# Designing an antibody Fv against mouse laminin subunit gamma-3

Target, from laminin subunit gamma-3 (Lamc3): HIRSDFRHGAGGWQIRSMGVSKRPLQWSQSGLLLGLRGGEELSAPKKFLGDQRLSYGQPVILTLQVPPGGSPPPIQLRLEGAGLALSLRPSSLPSPQDTRQPRRVQLQFLLQETSEEAESPLPTFHFQRLLSNLTALSIWTSGQGPGHSGQVLLCEVQLTSAWPQRELAPPASWVET

Starting Fv: VH: EVQLVESGGGLVQPGGSLRLSCAASGFTVSRYYMNWVRQAPGKGLEWVSIISSGGSTYYASWAKGRFTISRDNSKNTLYLQMNSLRAEDTAVYYCAREGRSWYEAFDIWGQGTLVTVSS VL: AYDMTQSPSTLSASVGDRVTITCQASQSIGSWLAWYQQKPGKAPKLLIHKASSLESGVPSRFKGSGSGTEFTLTISSLQPDDFATYYCQQYYSWEPETYTFGGGTKVEIK

In silico complex, binder last:
């Protein structure tokens, strides 16, 4: 697994607008303050990038801390790699919880192809190619969440790794030929 | 062509159960958030339940414990199991797909199936 | 809960009139609001998502605006095909109750 937990700083995460980082992150030992403006995204450091094919079919897990009476804004995970780009919405959502107390909420974004109605019409497009050379991983919302959104913390980002499925080629050291 | 077709509605007595089906064509149900929405005769729209692409479910507070949303991916079909039915559950029940553009509302609706709860 | 209050409940207008329908959320929902049109005996049809983004094939006389707690749907020049019931819907939060609709506005011929 690859993880940022923000206990010792922003972990190399940056706010980007139009592809360039300009505004400093607000950070606490409990996490990054998730108060993005329109057109901004929270960009992951290099350890999340490169060849991430071991994460195919696995989730990216975001842990948020939501204050009493608040809700997280809708969140998207944007991926760019091998000249391709796509955005994901959460595949798994948390069970309902008591909103009168501070709470931790996990969002899961499954790294798997969408249907033939995916945003790319190219027949050769698929997640494995994108993950072979991941150049950006970003967290964004396309709207403002002005209520309690400035008080929502991003506490952890985890890129889950697993060994490939058997139908994927194993490492050469596993194949007897 | 993208379509949703509901079935399974009918007349049922109070306390009874009914299972609604929503057959999808032209897209894969498990790739989308899918919803049930109802409309009592002469009334407005009321959200009932959602199943996410990963299988997470949520319910309106009045439906929780009585209704269960599910899907069968091999049949590309969404279901709503309704138990302990009451007269106020009388409505047309729609299934609806959430659009693929992030955080779109419901872009594809079925024509609905009528559930009548009457003694 | 994100309660949606829609007004007016009924509106009488003539062809060519400018019609404005309002929707108010009990708490901020940012821009996560949709508008639907429904004709009798038919399923709802999505007109606008994200408060102001017009769905493909929807006439340009429909305009959505607003953010936060107050939203409007405006029809700049009412046409015969526009006599219907209109619903707003919040889709901001899955908590505590996912997605809620306004009570509806019936637009009738004067």
């Amino acid at each position: 697994h690859i993880r940022s937990d923000f206990r010792h700083g922003a972990g190399g995460w940056q706010i980007r607008s139009m592809g360039v980082s300009k505004r400093p992150l607000q950070w606490s030992q409990s996490g990054l303050l998730l108060g993005l403006r329109g057109g901004e995204e929270l960009s992951a450091p290099k350890k999340f990038l490169g060849d991430q094919r071991l994460s195919y079919g696995q989730p990216v897990i975001l842990t948020l801390q939501v204050p009493p009476g608040g809700s997280p804004p809708p969140i998207q995970l944007r991926l760019e790699g091998a000249g391709l780009a796509l955005s994901l919405r959460p595949s798994s959502l948390p069970s309902p919880q008591d909103t009168r107390q501070p709470r931790r909420v996990q969002l899961q974004f499954l790294l798997q192809e969408t249907s033939e109605e995916a945003e790319s019409p190219l027949p050769t497009f698929h997640f494995q190619r994108l993950l072979s050379n991941l150049t950006a991983l970003s967290i964004w919302t396309s709207g403002q969440g002005p209520g309690h959104s400035g008080q929502v913390l991003l506490c952890e980002v985890q890129l889950t790794s697993a060994w490939p499925q058997r139908e994927l080629a194993p490492p050469a050291s596993w194949v007897e030929t | 062509e993208v379509q949703l077709v509901e079935s399974g509605g009918g007349l049922v007595q109070p306390g009874g159960s009914l299972r609604l089906s929503c057959a999808a064509s032209g897209f894969t149900v498990s790739r989308y958030y899918m919803n049930w929405v109802r409309q009592a005769p002469g009334k407005g729209l009321e959200w009932v339940s959602i199943i996410s692409s990963g299988g997470s479910t949520y319910y309106a507070s009045w439906a929780k414990g009585r209704f269960t949303i599910s899907r069968d991916n091999s049949k590309n079909t969404l279901y709503l199991q309704m138990n302990s039915l009451r007269a106020e559950d009388t409505a047309v029940y729609y299934c609806a797909r959430e659009g693929r553009s992030w955080y779109e509302a419901f872009d594809i609706w079925g024509q609905g199936t009528l559930v009548t709860v009457s003694s | 809960a994100y309660d949606m209050t829609q007004s007016p409940s009924t509106l009488s207008a003539s062809v060519g009139d400018r019609v404005t329908i309002t929707c108010q959320a009990s708490q901020s929902i940012g821009s996560w609001l949709a508008w639907y049109q429904q004709k009798p005996g038919k399923a709802p049809k999505l007109l606008i998502h994200k408060a102001s983004s017009l769905e493909s094939g929807v006439p340009s006389r429909f305009k959505g605006s607003g953010s936060g707690t107050e939203f409007t749907l405006t029809i700049s020049s009412l046409q015969p095909d526009d006599f219907a019931t209109y619903y707003c819907q919040q889709y901001y939060s899955w908590e505590p109750e996912t997605y809620t609709f306004g009570g509806g506005t019936k637009v009738e011929i004067k």

H: and L: mark the binder's heavy and light chains, numbered sequentially as shown. Unprefixed residues belong to the target.

The site centres on two proline-rich stretches, S71 to Q76 and R89 to P96. The light chain covers P72, P73 and P74 with aromatic rings, while the heavy chain hydrogen-bonds to the backbone from P90 to P94 and forms a salt bridge with R89. All structures and binding effects here are computed, with no experimental measurements behind them.

## CDR-L3 and the patch around P72 and L93

The first variant is L:W94Y, replacing a tryptophan that rests against P72, L93 and L107. Predicted affinity is about the same, so the starting Fv remains the working design. Tyrosine keeps P72 and L93 but loses L107, suggesting that the full bulk of tryptophan is unnecessary.

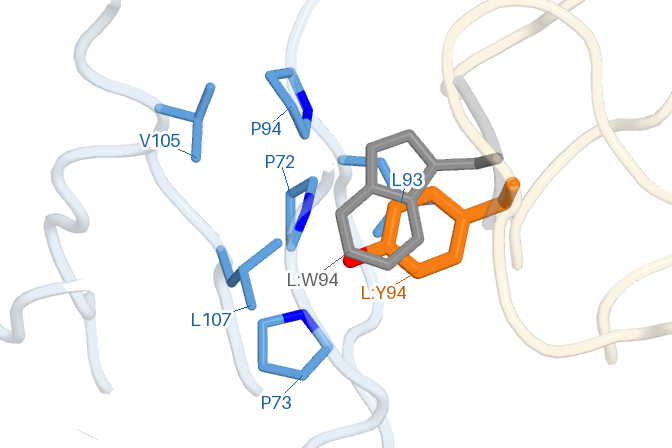
L:W94Y near P72, L93 and L107, with the old side chain gray, the new one orange and target residues blue. Here and below, any dashes link polar atoms that lie close in one sampled model; a bond that most other predictions lack is treated as absent in the text.

Next, H:E104D + L:W94F changes that same tryptophan and a CDR-H3 glutamate with no lasting target contact. The pair is computed to be favorable and becomes the working design. L:F94 keeps the tryptophan's partners and adds P94, while H:D104 stays unengaged. Elsewhere, L:Y92 gains H148 and H:R31 loses its hydrogen bond to E113. Phenylalanine plausibly suits this nonpolar patch, though neither change is tested alone.

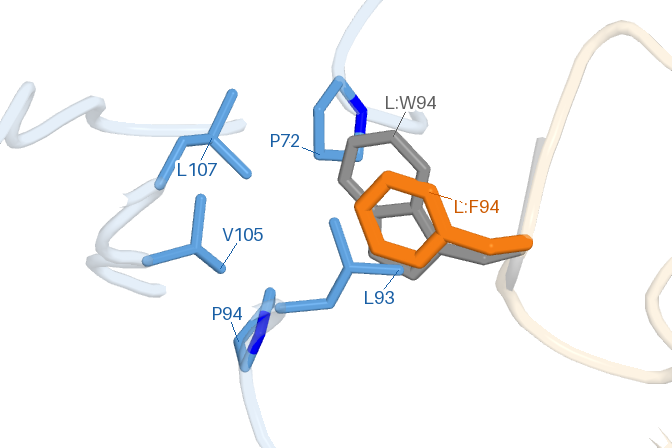
L:W94F among P72, L93, P94 and L107.

H:D104E + L:Y99N + L:T100A alters residues with little target contact: only L:Y99 grazes R89. This variant is expected to be a much weaker binder and is dropped. No reliable complex emerges, so contacts cannot explain the result. Losing the tyrosine might disturb loop support or packing between the chains.

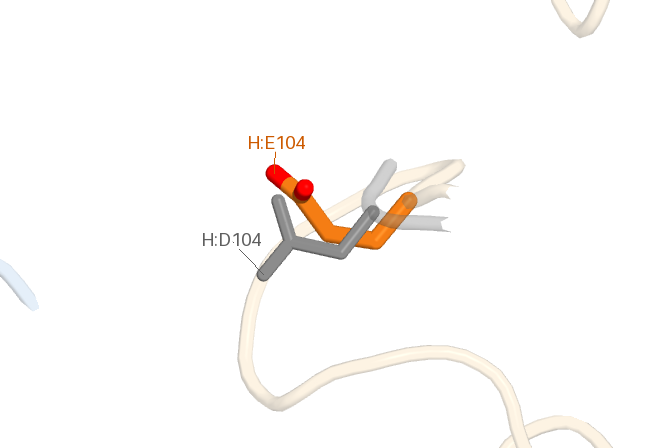
H:D104E, with no target residue near enough to draw.

## CDR-H3 near P74 and the neighbouring loops

In H:Y103F + L:E97V + L:T98D + L:T100A, none of the replaced residues contacts the target consistently in the working design. Predicted affinity is much lower, and the changes are discarded. H:F103 reaches P74 and R89, but the Fv shifts, separating H:Y33 from L93, H:Y58 from P96 and H:W102 from P74. New hydrogen bonds from H:R31 apparently cannot compensate.

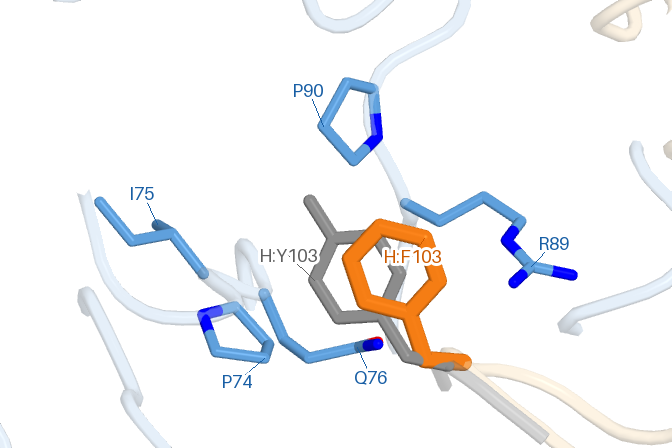
H:Y103F beside P74, Q76 and R89.

L:T98D is then tried alone, replacing a threonine with no stable target partner. It is computed to be strongly unfavorable and is not kept. The Fv cannot be placed with confidence. The effect may be indirect, with aspartate's charge or shape unsettling CDR-L3 in this sequence background.

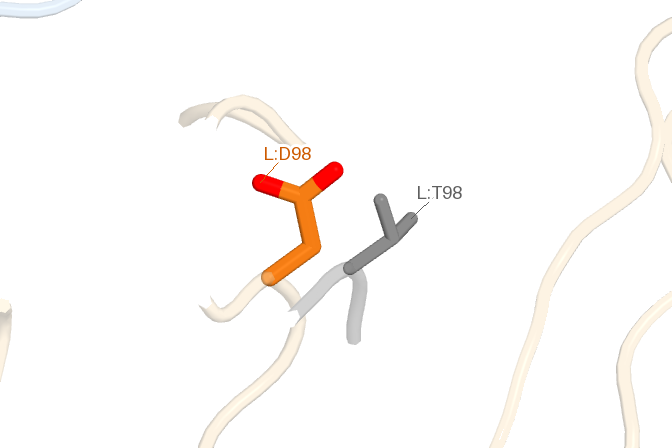
L:T98D, with no target residue within drawing distance.

H:Y103F + L:E97V + L:T100A revisits the other three unengaged positions, leaving L:T98 intact. Predicted affinity is lower, so the working design stands. H:F103 meets P74, R89 and P90, but the Fv again shifts, and H:W102 loses P74 while L:W32 loses S142. The milder penalty suggests that aspartate contributes to the four-change loss without being its only cause.

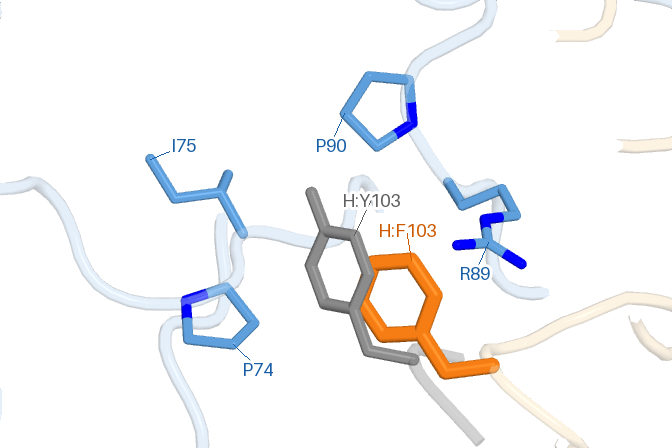
H:Y103F near P74, R89 and P90.

The next variant is H:I50F + H:Y103L + H:D104E + L:P96N + L:E97V. Among the old residues, L:P96 brushes T99 and the rest have no persistent contact. The result is expected to be a stronger binder, and all five changes carry forward. H:F50 now lies against L93 and H:L103 against P74, which H:W102 releases. L:W32 gains W140, and L:E95 gains P72. Better coverage of nonpolar surface is a plausible reason, but no single change can take the credit.

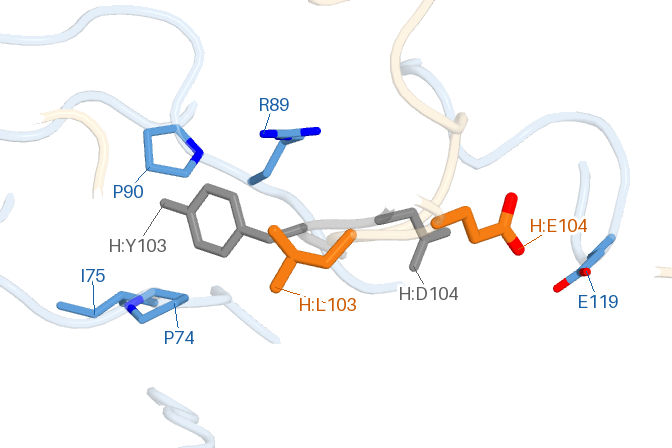
H:Y103L + H:D104E with P74, R89, P90 and E119.

H:F50I + H:L103Y + L:T98D reverts the residues touching L93 and P74 and replaces the unengaged threonine. Predicted affinity is far lower, and the variant is set aside. H:I50 no longer holds L93, H:Y103 sits against Q76 instead of P74, and L:W32 loses W140. Both the lost hydrophobic packing and the aspartate could contribute.

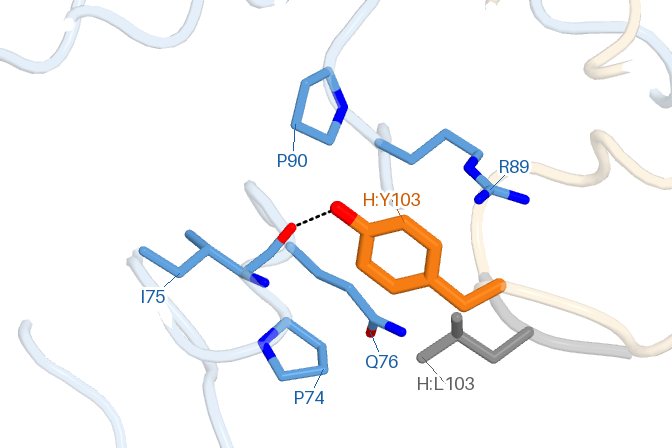
H:L103Y beside P74, Q76 and R89.

## The contacts flanking L93 and P74

H:S52L + L:G30Y + L:F94I replaces a serine bonded to the S91 backbone, a glycine skimming Q144, and the ring contacting P72, L93, P94 and L107. The combination is computed to be highly unfavorable and goes no further. There is no dependable model of the complex to inspect. Leucine cannot make serine's side-chain hydrogen bond, tyrosine may crowd CDR-L1, and isoleucine lacks a flat ring, so any of them could be responsible.

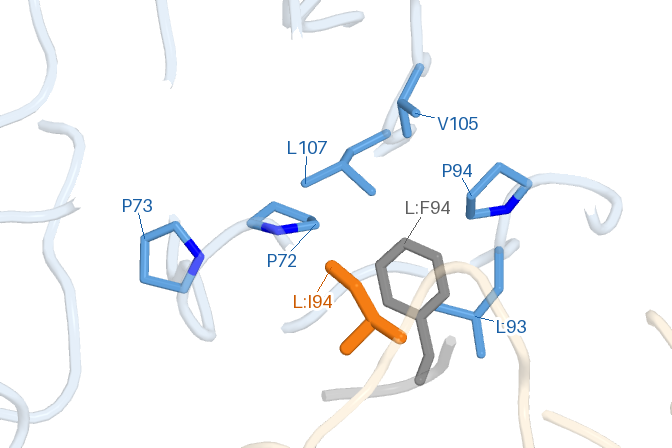
L:F94I among P72, L93, P94 and L107.

H:L103F + L:T98D + L:T100A changes the leucine on P74 and two threonines without regular target partners. Predicted affinity is higher, making this the working design. H:F103 retains P74 and H:W102 returns to it. The H:G99 backbone bonds to R89 and H:R31 reaches P121, although L:E95 loses P72.

All three new residues also appear in the earlier four-change variant. This design differs from that one only by H:I50F + H:D104E + L:P96N, so that background seems to determine how well they are accommodated.

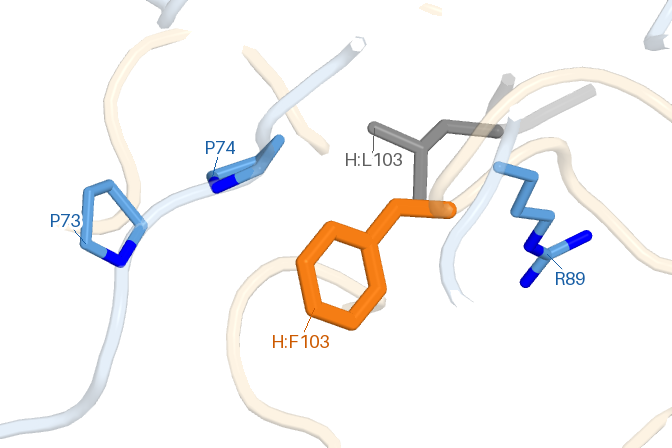
H:L103F near P73, P74 and R89, with the old binder overlaid on the new pose.

H:F103L + L:Y99H swaps the ring on P74 and a tyrosine that now makes no sustained contact. Predicted affinity is essentially unchanged, and neither change is adopted. H:L103 only brushes Q76, L:H99 finds no partner, and L:S28 loses H148. The ring at H:103 appears dispensable in this combination.

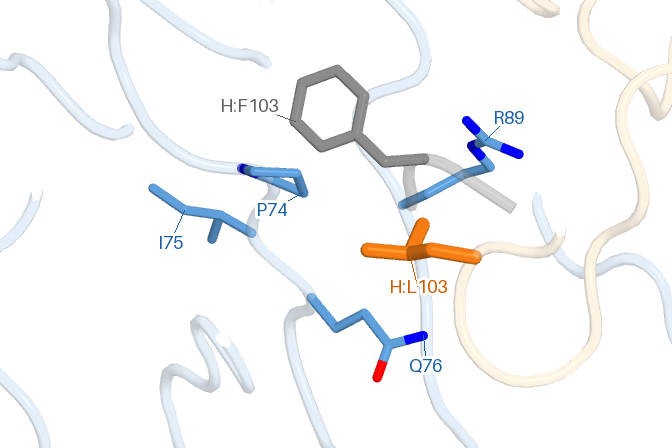
H:F103L near P74, Q76 and R89, with the old binder superimposed on the new pose.

## The heavy-chain rim near T114 to E119

H:S101N + L:Y99H pairs the same tyrosine change with replacement of a serine lightly touching Q76, R89 and E117. It is computed to be roughly neutral, leaving the working design in place. H:N101 grazes E116 and A118, and the H:Y32 and H:Y33 backbones bond to E116. Meanwhile H:G99 loses R89, and H:W102 loses P74 and P90, so gains and losses may cancel.

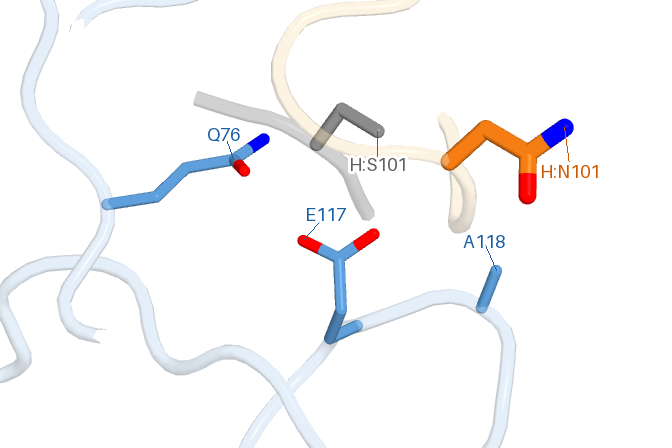
H:S101N beside Q76, E117 and A118.

H:S53Q lengthens a serine that sits just within reach of P90 and S91. The variant is expected to bind about equally well and is not retained. Glutamine settles against R89, while H:W102 gives up R89 and P74 and meets R78. This looks like a redistribution of contacts with little net benefit.

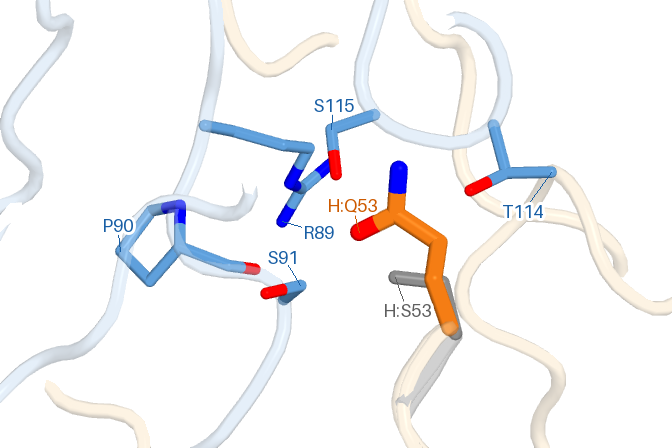
H:S53Q near R89, P90, S91 and T114.

H:A105M + L:Y99H changes two residues with no consistent hold on the target. Predicted affinity stays about level, and the working design is unchanged. Neither new side chain engages the target. H:R31 gains hydrogen bonds to S115 but loses P121, and light-chain contacts with G70 and H148 disappear, probably another even exchange.

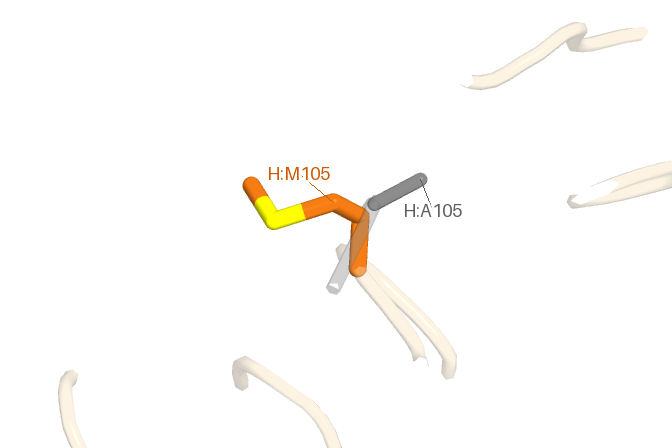
H:A105M, with no target residue close enough to show.

## What this target wants from a binder

The best design overall comes from the H:L103F + L:T98D + L:T100A variant. Relative to the start, it carries H:I50F + H:Y103F + L:W94F + L:P96N + L:E97V + L:T98D + L:T100A and is expected to be a much stronger binder.

Final Fv: VH: EVQLVESGGGLVQPGGSLRLSCAASGFTVSRYYMNWVRQAPGKGLEWVSFISSGGSTYYASWAKGRFTISRDNSKNTLYLQMNSLRAEDTAVYYCAREGRSWFEAFDIWGQGTLVTVSS VL: AYDMTQSPSTLSASVGDRVTITCQASQSIGSWLAWYQQKPGKAPKLLIHKASSLESGVPSRFKGSGSGTEFTLTISSLQPDDFATYYCQQYYSFENVDYAFGGGTKVEIK

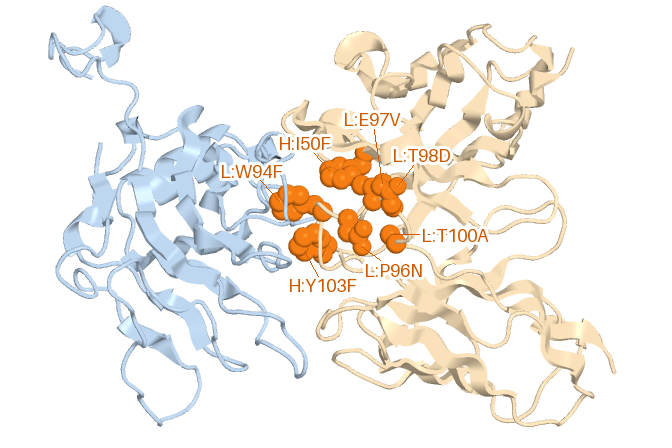
The final complex, with the target pale blue, the binder pale orange and side chains that differ from the start as orange spheres.

The predictions favor hydrophobic coverage of L93 and the nearby prolines: phenylalanine at L:94 and H:50, and phenylalanine or leucine at H:103, each adopted alongside other changes. Aromatic residues at H:33, H:58, H:102, L:32 and L:92 complete that surface. Around it, the favored design keeps small H:S52, H:G54 and H:S56 bonded to the target backbone, and pairs acidic H:E98 with R89 and L:E95 with R103.

The predictions argue against combinations that shift the Fv off this packing or replace H:S52, L:G30 and L:F94 together, and they show little reward for trading contacts at the rim. Treat L:97 to L:100 cautiously despite their sparse target contacts: aspartate at L:98 is computed to be strongly unfavorable alone in one background, yet belongs to a favorable combination in another.